The binder covered a largely helical surface of a DUF2059 domain-containing protein from the Bacteroidota/Chlorobiota group. Methionine, leucine, isoleucine and phenylalanine made much of this surface hydrophobic, while polar and charged side chains offered hydrogen bonds.

Target sequence: MRYIKTTLLLVIFSLTFTSLHAQYTDTHRAAVKDLLDTVEFEKNMLETIENMLEMQIRQNPDLIAFKDVMSSFFIKHLTSDEVKERYIDIYLESFTEKEIVELNRFFKTDLGRKYYTESQNLSLKGMQIGEEVVQQNMGEFQMMMMERAQELEGAMDQY

Starting minibinder, 64 residues: MTKEEKKEKLKEYLRSGLNKYSSVYGPELIEELIEVLDELIDNDLDSIATSIAQLFVKIAIYFS

Folding the sequences together gives this model.
Amino acid sequence: MRYIKTTLLLVIFSLTFTSLHAQYTDTHRAAVKDLLDTVEFEKNMLETIENMLEMQIRQNPDLIAFKDVMSSFFIKHLTSDEVKERYIDIYLESFTEKEIVELNRFFKTDLGRKYYTESQNLSLKGMQIGEEVVQQNMGEFQMMMMERAQELEGAMDQY
Amino acid sequence: MTKEEKKEKLKEYLRSGLNKYSSVYGPELIEELIEVLDELIDNDLDSIATSIAQLFVKIAIYFS
């Protein structure tokens, strides 16, 4: 019984290990590289990070003295070949070659270019809205949390 | 809170956030950042260290 469970686990591991080590074709990998070039992935990633840094500086203006150092750090470590390969692997695992080709065709249309250009900006604005709403209502949140904590403490004190 | 307690708390925050949410951050990046944050705390720049750690975790979440 123990050996049956161990043998079954090894077979399952071997199947998943083989699947995880499945070699993607050169054409599939090339298609992913072409897609990432089409959507200007590295440029847009760096611009998004710079915008997030600026948002953090607005929350803490003392951070401005470190802006150039932080930007250089992000460029060095987020544009490395290792990081680029990790993103390529994510796309290879998520999409077939046919799907990558279809996405690439879409992103070359006027609507497709608008989507990848605007969606990053919209996501950042959404983050900013969320942060502002929480900040504007922090007093209410604190009051609600204190009221619940008092209810829990009062229930414990009954006994 | 002592400086060592602040460093340990911030390190735990970073490792939890960066390991959980980003496949693009390698262990080398995380360790380099911890060294920077430790130095900032040693120089009484706790607010800066916290802000930087928050930014890195937000970036990891956004791109995960």
């Amino acid at each position: 019984m123990r050996y049956i469970k161990t043998t079954l686990l090894l077979v399952i591991f071997s199947l998943t290990f083989t699947s995880l080590h499945a070699q993607y074709t050169d054409t599939h990998r090339a298609a992913v590289k072409d897609l990432l070039d089409t959507v200007e992935f590295e440029k847009n990633m760096l611009e998004t990070i710079e915008n997030m840094l600026e948002m953090q500086i607005r929350q803490n203006p003392d951070l401005i003295a470190f802006k150039d150092v932080m930007s250089s750090f992000f460029i060095k470590h987020l544009t490395s070949d290792e990081v680029k390969e990790r993103y390529i692997d994510i796309y290879l695992e998520s999409f077939t070659e046919k799907e990558i080709v279809e996405l690439n065709r879409f992103f070359k249309t006027d609507l497709g270019r608008k989507y990848y250009t605007e969606s990053q900006n919209l996501s950042l604005k959404g983050m900013q809205i969320g942060e502002e709403v929480v900040q504007q209502n922090m007093g209410e949140f604190q009051m609600m949390m204190m009221e619940r904590a008092q209810e829990l403490e009062g229930a414990m004190d009954q006994y | 809170m002592t400086k060592e307690e602040k460093k340990e708390k911030l390190k735990e925050y970073l490792r939890s956030g960066l390991n959980k949410y980003s496949s693009v951050y390698g262990p080398e990046l995380i360790e380099e950042l911890i060294e920077v944050l430790d130095e900032l705390i040693d120089n009484d720049l706790d607010s800066i260290a916290t802000s930087i750690a928050q930014l890195f975790v937000k970036i990891a979440i956004y791109f995960s």

The binder's third helix supplied most of the interface, laying I48, I52, L55, F56, I59, Y62 and F63 against the target. Its second helix met target F66, F73 and H77, and the end of its first helix reached target R86.

All structures and outcomes here were computed, and none was measured in an experiment. Substitutions always refer to the binder, and each design was compared with its parent, the best design up to that point.

## Design 1: positions 25, 58 and 59

Y25->F + K58->I + I59->L gave a far poorer predicted binder. In the parent, the Y25 backbone bonded to target R86, K58 formed a hydrogen bond with target Q56 and a salt bridge with E131, and I59 lay against target I49, M52 and F74. Isoleucine cannot replace lysine's polar interactions, but without a reliable pose the loss could not be assigned to one substitution.

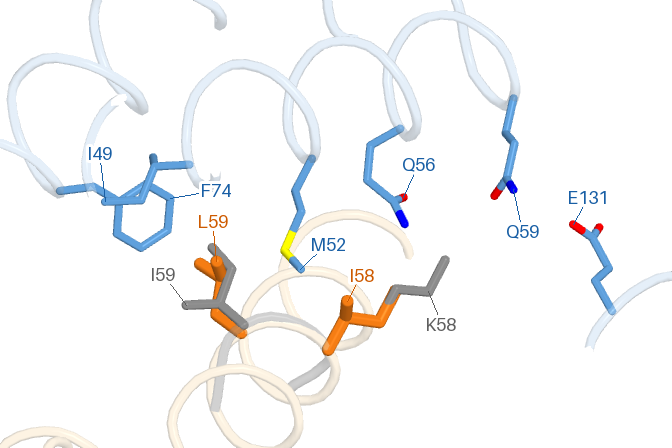
K58->I and I59->L near target I49, Q56, F74 and E131, with old side chains gray, new ones orange and target residues blue. Only one of the repeated predictions is pictured each time, with dashes for its possible hydrogen bonds; the description keeps to bonds found in a majority of the models.

## Design 2: positions 23, 40 and 58

S23->K + L40->A + K58->W was strongly disfavored by the calculation, and its placement was uncertain. Alanine probably could not cover target F66 as L40 had, while tryptophan put a bulky, neutral ring where lysine had met target Q56 and E131. S23 had bonded to target R86 through the backbone, an interaction less dependent on side-chain identity.

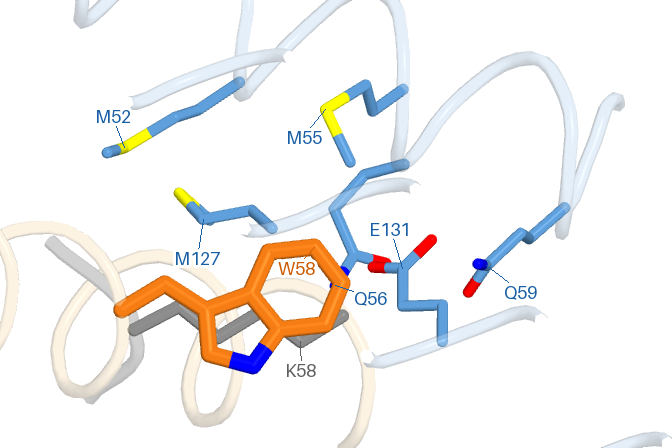
K58->W beside target M52, Q56, Q59 and E131.

## Design 3: positions 59 and 62

With I59->L + Y62->H, the design was predicted to bind more weakly. Y62 had rested against target T48, M52, S123 and M127 and hydrogen-bonded to the Q120 backbone. The shorter histidine may have fallen short of these partners, although no dependable pose was available to separate its effect from leucine's.

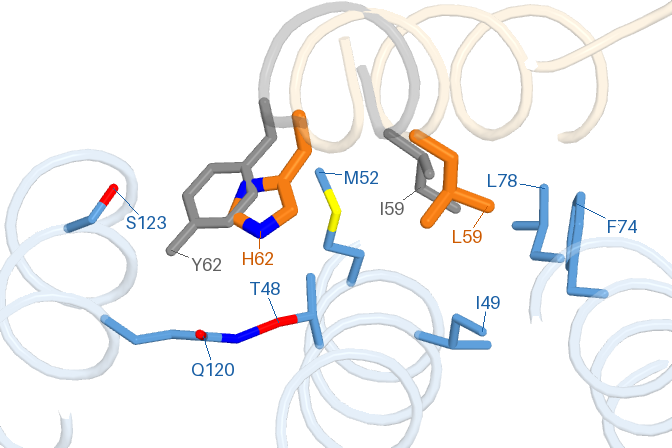
Y62->H and I59->L among target T48, M52, F74, Q120 and S123.

## Design 4: positions 25 and 51

Y25->D + S51->T made a much poorer predicted binder, with no trustworthy pose. S51 had hydrogen-bonded to target Q56 and N60 while touching L63. Threonine keeps the hydroxyl but adds a methyl group that might have crowded this site. Exchanging the aromatic loop residue Y25 for a charged aspartate was another plausible cost.

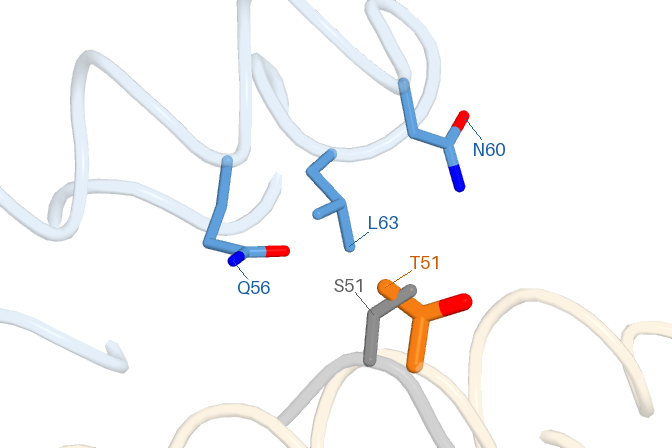
S51->T beside target Q56, N60 and L63.

## Design 5: positions 40, 48 and 59

The calculation strongly disfavored L40->E + I48->Y + I59->V and could not place the binder with confidence. L40 and I48 had both covered target F66, with I48 also meeting target D62 and L63. A new negative charge and a large ring may have suited that patch poorly, while valine offered less surface to target I49, M52 and F74.

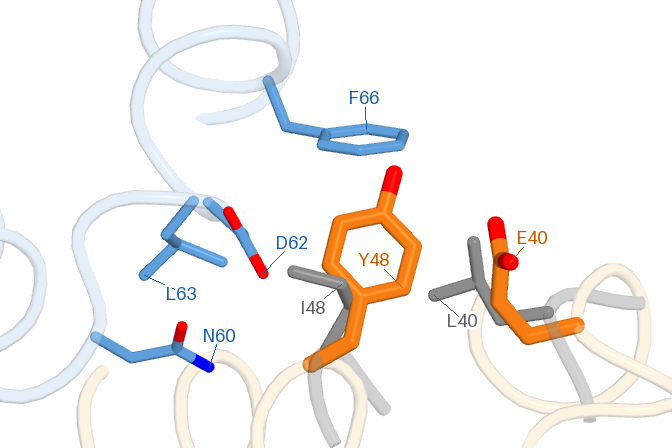
I48->Y and L40->E, laid onto the parent's pose, near target N60, D62, L63 and F66.

## Design 6: positions 25 and 55

Y25->F + L55->W was predicted to bind about as tightly as the parent, which was retained. W55 kept leucine's contacts with target M52, L53, Q56 and F74, added I49 and M70, and hydrogen-bonded to the I49 backbone. F25 lay against target F74. However, backbone hydrogen bonds from binder positions 23, 25 and 51 disappeared, as did I52's contact with target L63, so gains and losses may have cancelled.

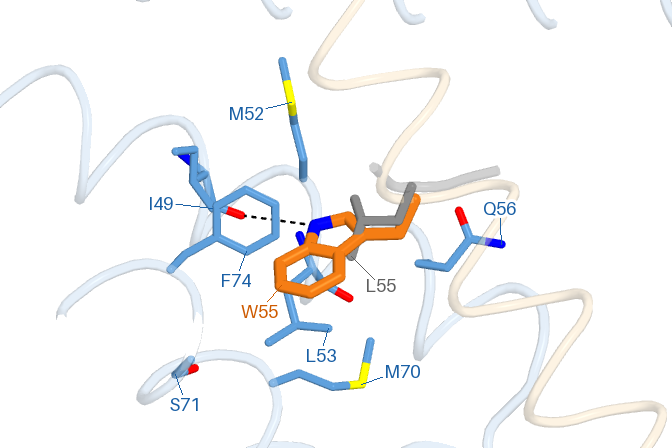
L55->W among target I49, M52, L53, Q56, M70 and F74.

## Design 7: positions 55 and 59

L55->V + I59->E was predicted to bind far more weakly. Both original side chains had nestled against target M52 and F74. No reliable pose emerged, but the chemistry suggested two costs: valine shortened one hydrophobic contact, and glutamate brought charge into a site where it would have to shed water without an obvious partner.

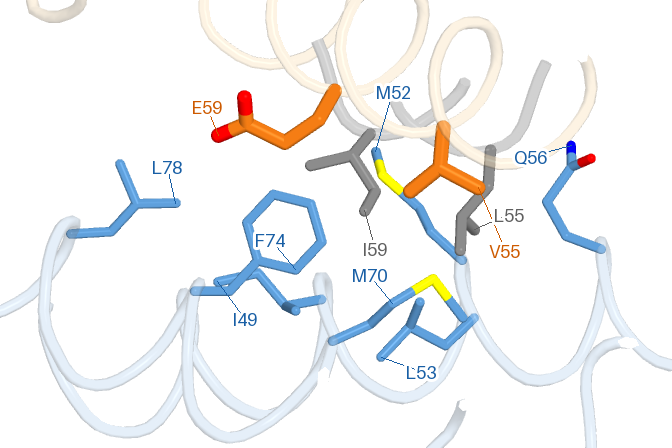
L55->V and I59->E facing target I49, M52, L53 and F74.

## Design 8: positions 24, 29 and 51

V24->Y + L29->T + S51->L was heavily disfavored by the calculation. V24 had touched target Y87, L29 had met target F73 and H77, and S51 had hydrogen-bonded to target N60. Leucine at 51 removed a hydroxyl and added bulk, a plausible problem, though the uncertain pose left all three substitutions under suspicion.

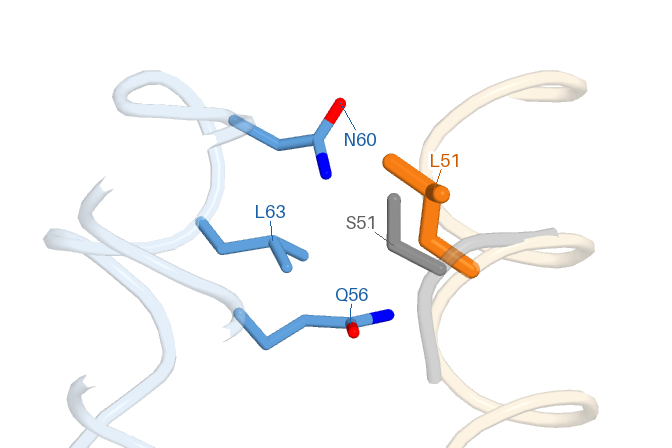
S51->L next to target Q56, N60 and L63.

## Design 9: positions 9 and 62

K9->I + Y62->K produced a better predicted binder and became the parent. K62 kept tyrosine's packing against target T48 and M52 and hydrogen-bonded to S123, a role suited to a hydrocarbon chain with a polar tip. Yet the bond to target Q120 was lost, along with K58's salt bridge to target E131. Position 9 made no consistent target contact before or after, so any contribution was presumably indirect. The contacts alone did not explain the gain.

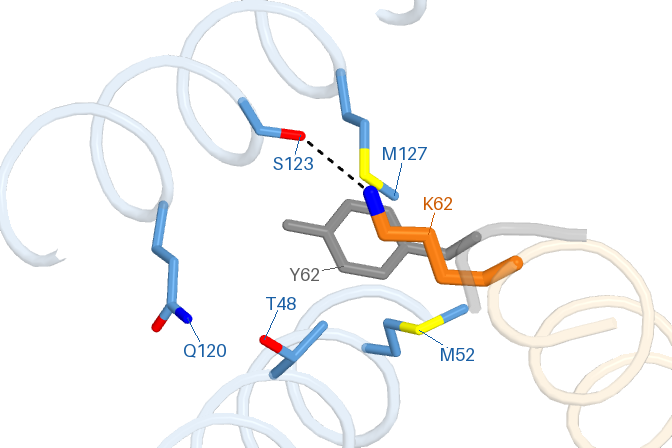
Y62->K among target T48, M52, Q120, S123 and M127.

## Design 10: positions 29 and 32

For L29->Q + E32->T, the prediction was weaker binding. L29 had lain against target F73 and H77, whereas glutamine only grazed H77. Threonine lost E32's faint contact with that histidine. New contacts elsewhere, including V24 with target L78, apparently did not compensate for uncovering this aromatic patch.

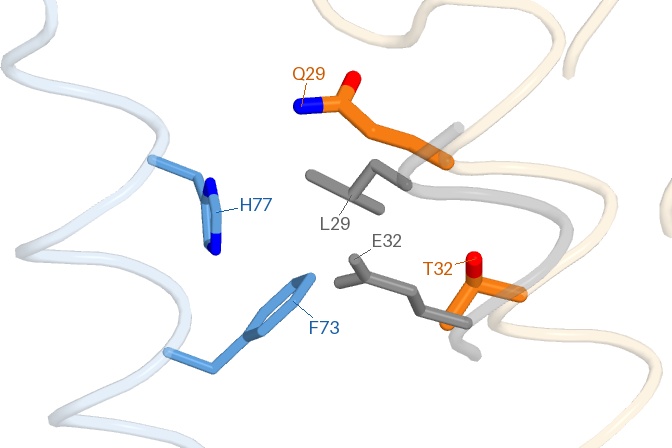
L29->Q and E32->T opposite target F73 and H77.

## Design 11: positions 24, 29 and 63

V24->Q + L29->I + F63->I yielded a poorer predicted binder, and the pose shifted. F63 had fitted against target M45, T48 and I49, but isoleucine merely brushed M45, L78 and Y87. I29 kept target F73 and lost H77, while Q24 preserved the backbone bond to target R86. Looser packing at 63 and 29 was a likely cause.

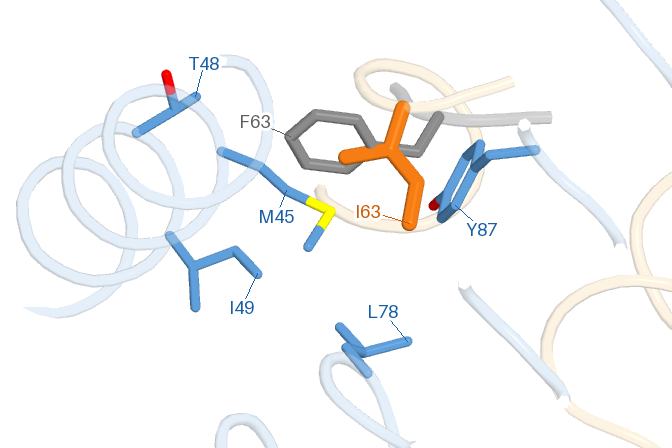
F63->I near target M45, T48, I49, L78 and Y87.

## Design 12: positions 23, 54 and 63

The calculation sharply disfavored S23->A + Q54->K + F63->M and gave no dependable pose. Flexible methionine may have replaced the F63 ring poorly against target M45, T48 and I49, and lysine may have disrupted Q54's hydrogen bond to target Q56. Neither effect could be separated from that of alanine at 23.

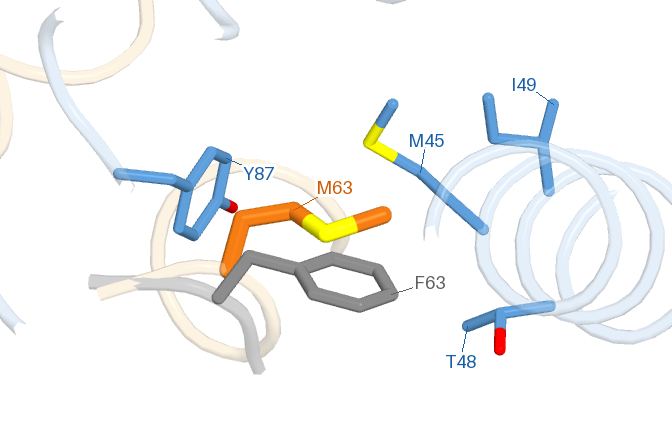
F63->M beside target M45, T48, I49 and Y87.

## Design 13: positions 23, 48 and 62

S23->Y + I48->M + K62->M was predicted to bind more weakly. Y23 kept the backbone bond to target R86 and added contact with I90, but M48 lost target L63. M62 spread onto target L124 and M127 while giving up lysine's hydrogen bond to S123, and binder I52 lost target M70. The added hydrophobic contact apparently did not repay these losses.

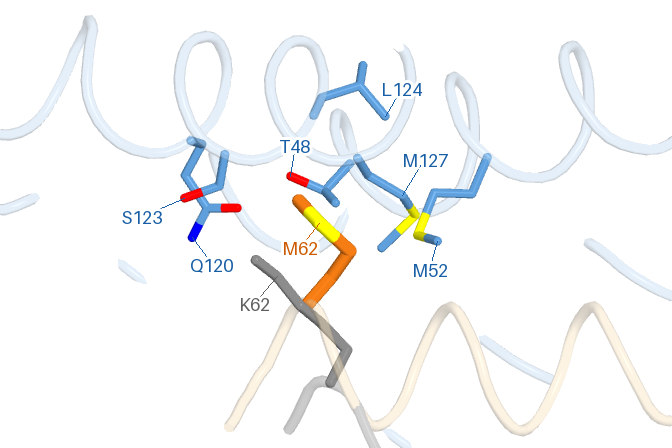
K62->M among target T48, M52, S123, L124 and M127.

## Design 14: positions 29 and 48

L29->A + I48->V gave a far better predicted binder, and both substitutions were carried forward. A29 still touched target F73 and H77, while V48 kept target D62 and F66 but lost L63. Elsewhere, E32 gained a salt bridge to target K76 and packing against F73, and V24 reached target L78. The smaller side chains may have let the helices settle more closely, although neither was tested alone.

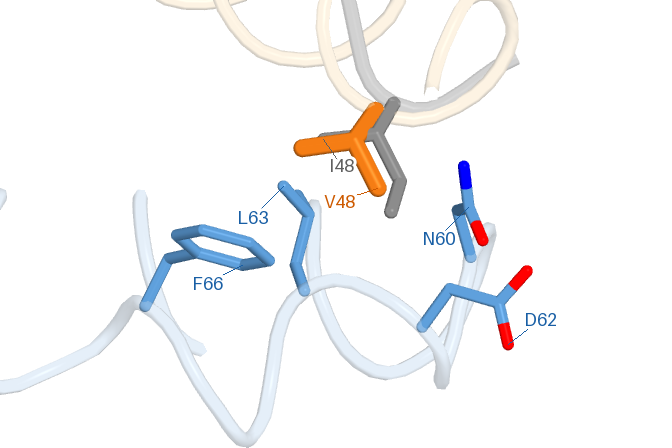
I48->V beside target N60, D62, L63 and F66.

## Design 15: positions 17, 23 and 59

G17->N + S23->K + I59->L was favored by the calculation and became the parent. L59 retained target I49, M52 and F74 and added L78. K23 kept the backbone bond to target R86. Position 17 had no steady target contact before or after. Nearby packing rearranged: Y25 gained target H77 and V48 regained target L63, while A29 and E32 lost target F73.

Leucine may have filled its site better, but its contribution was not isolated. Both I59->L and S23->K had appeared in disfavored designs, so a poor combination did not rule out its individual members.

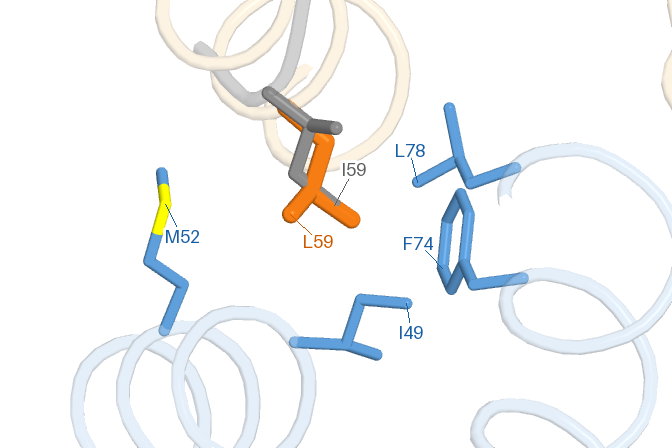
I59->L among target I49, M52, F74 and L78.

## Design 16: positions 55 and 62

L55->F + K62->F was a poorer predicted binder than its parent. F55 kept leucine's partners and added target M70. F62 gained target L124 but lost M127 and the hydrogen bond to S123, while binder Y25 moved from target H77 to F74. As with methionine at 62, losing the polar tip may have mattered, though the ring at 55 could also have contributed.

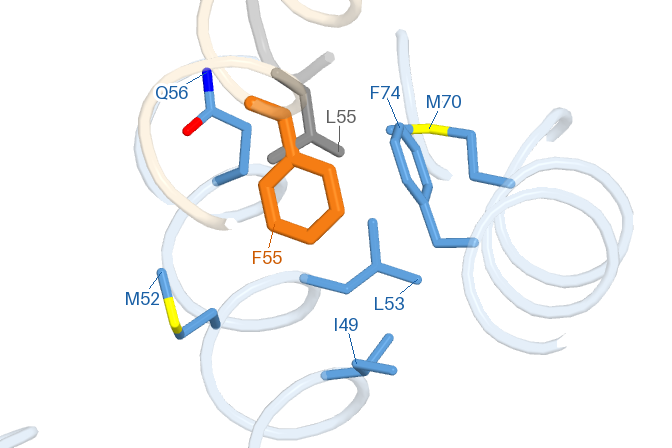
L55->F among target M52, L53, Q56, M70 and F74.

## The final design and what the predictions favored

Design 15 was the best overall, and was predicted to bind far more tightly than the start. It carried K9->I + G17->N + S23->K + L29->A + I48->V + I59->L + Y62->K.

Final sequence: MTKEEKKEILKEYLRSNLNKYSKVYGPEAIEELIEVLDELIDNDLDSVATSIAQLFVKLAIKFS

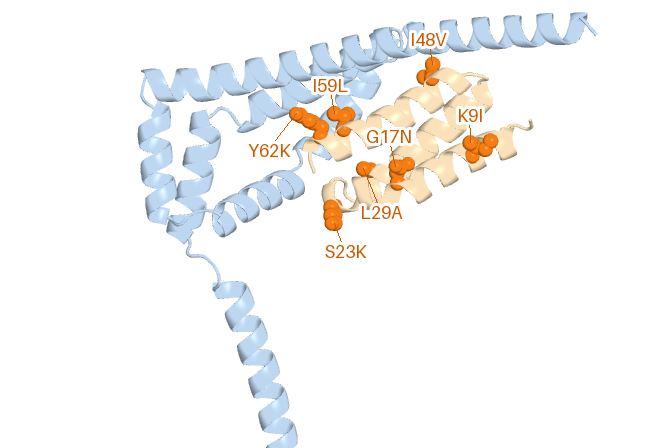
The final complex, with the target pale blue, the binder pale orange and side chains that differ from the start as orange spheres.

The predictions favored a hydrophobic face on the binder's third helix, with I52, L55, F56, L59 and F63 covering target M45, I49, M52, M70, F73, F74 and L78. Leucine sufficed at 55, where designs with larger rings brought no gain, and phenylalanine was preferred at 63. Compact residues suited binder positions 29 and 48: alanine against target H77, and valine beside binder L40 against target F66.

Polar contacts surrounded this core. Binder S47 and S51 bonded to target N60, K58 to target Q56 and Q59, and E32 to target K76 and H77, while positions 23 and 24 held target R86 through backbone bonds. At binder position 62, the favored choice was a long side chain with a polar tip reaching target S123.

Because substitutions always came in groups, the warnings remained inferences. The predictions disfavored designs that put acidic residues at binder positions 25, 40 or 59, enlarged S51, made position 29 polar, replaced K58 or K62 with hydrophobic residues, or removed the ring of F63.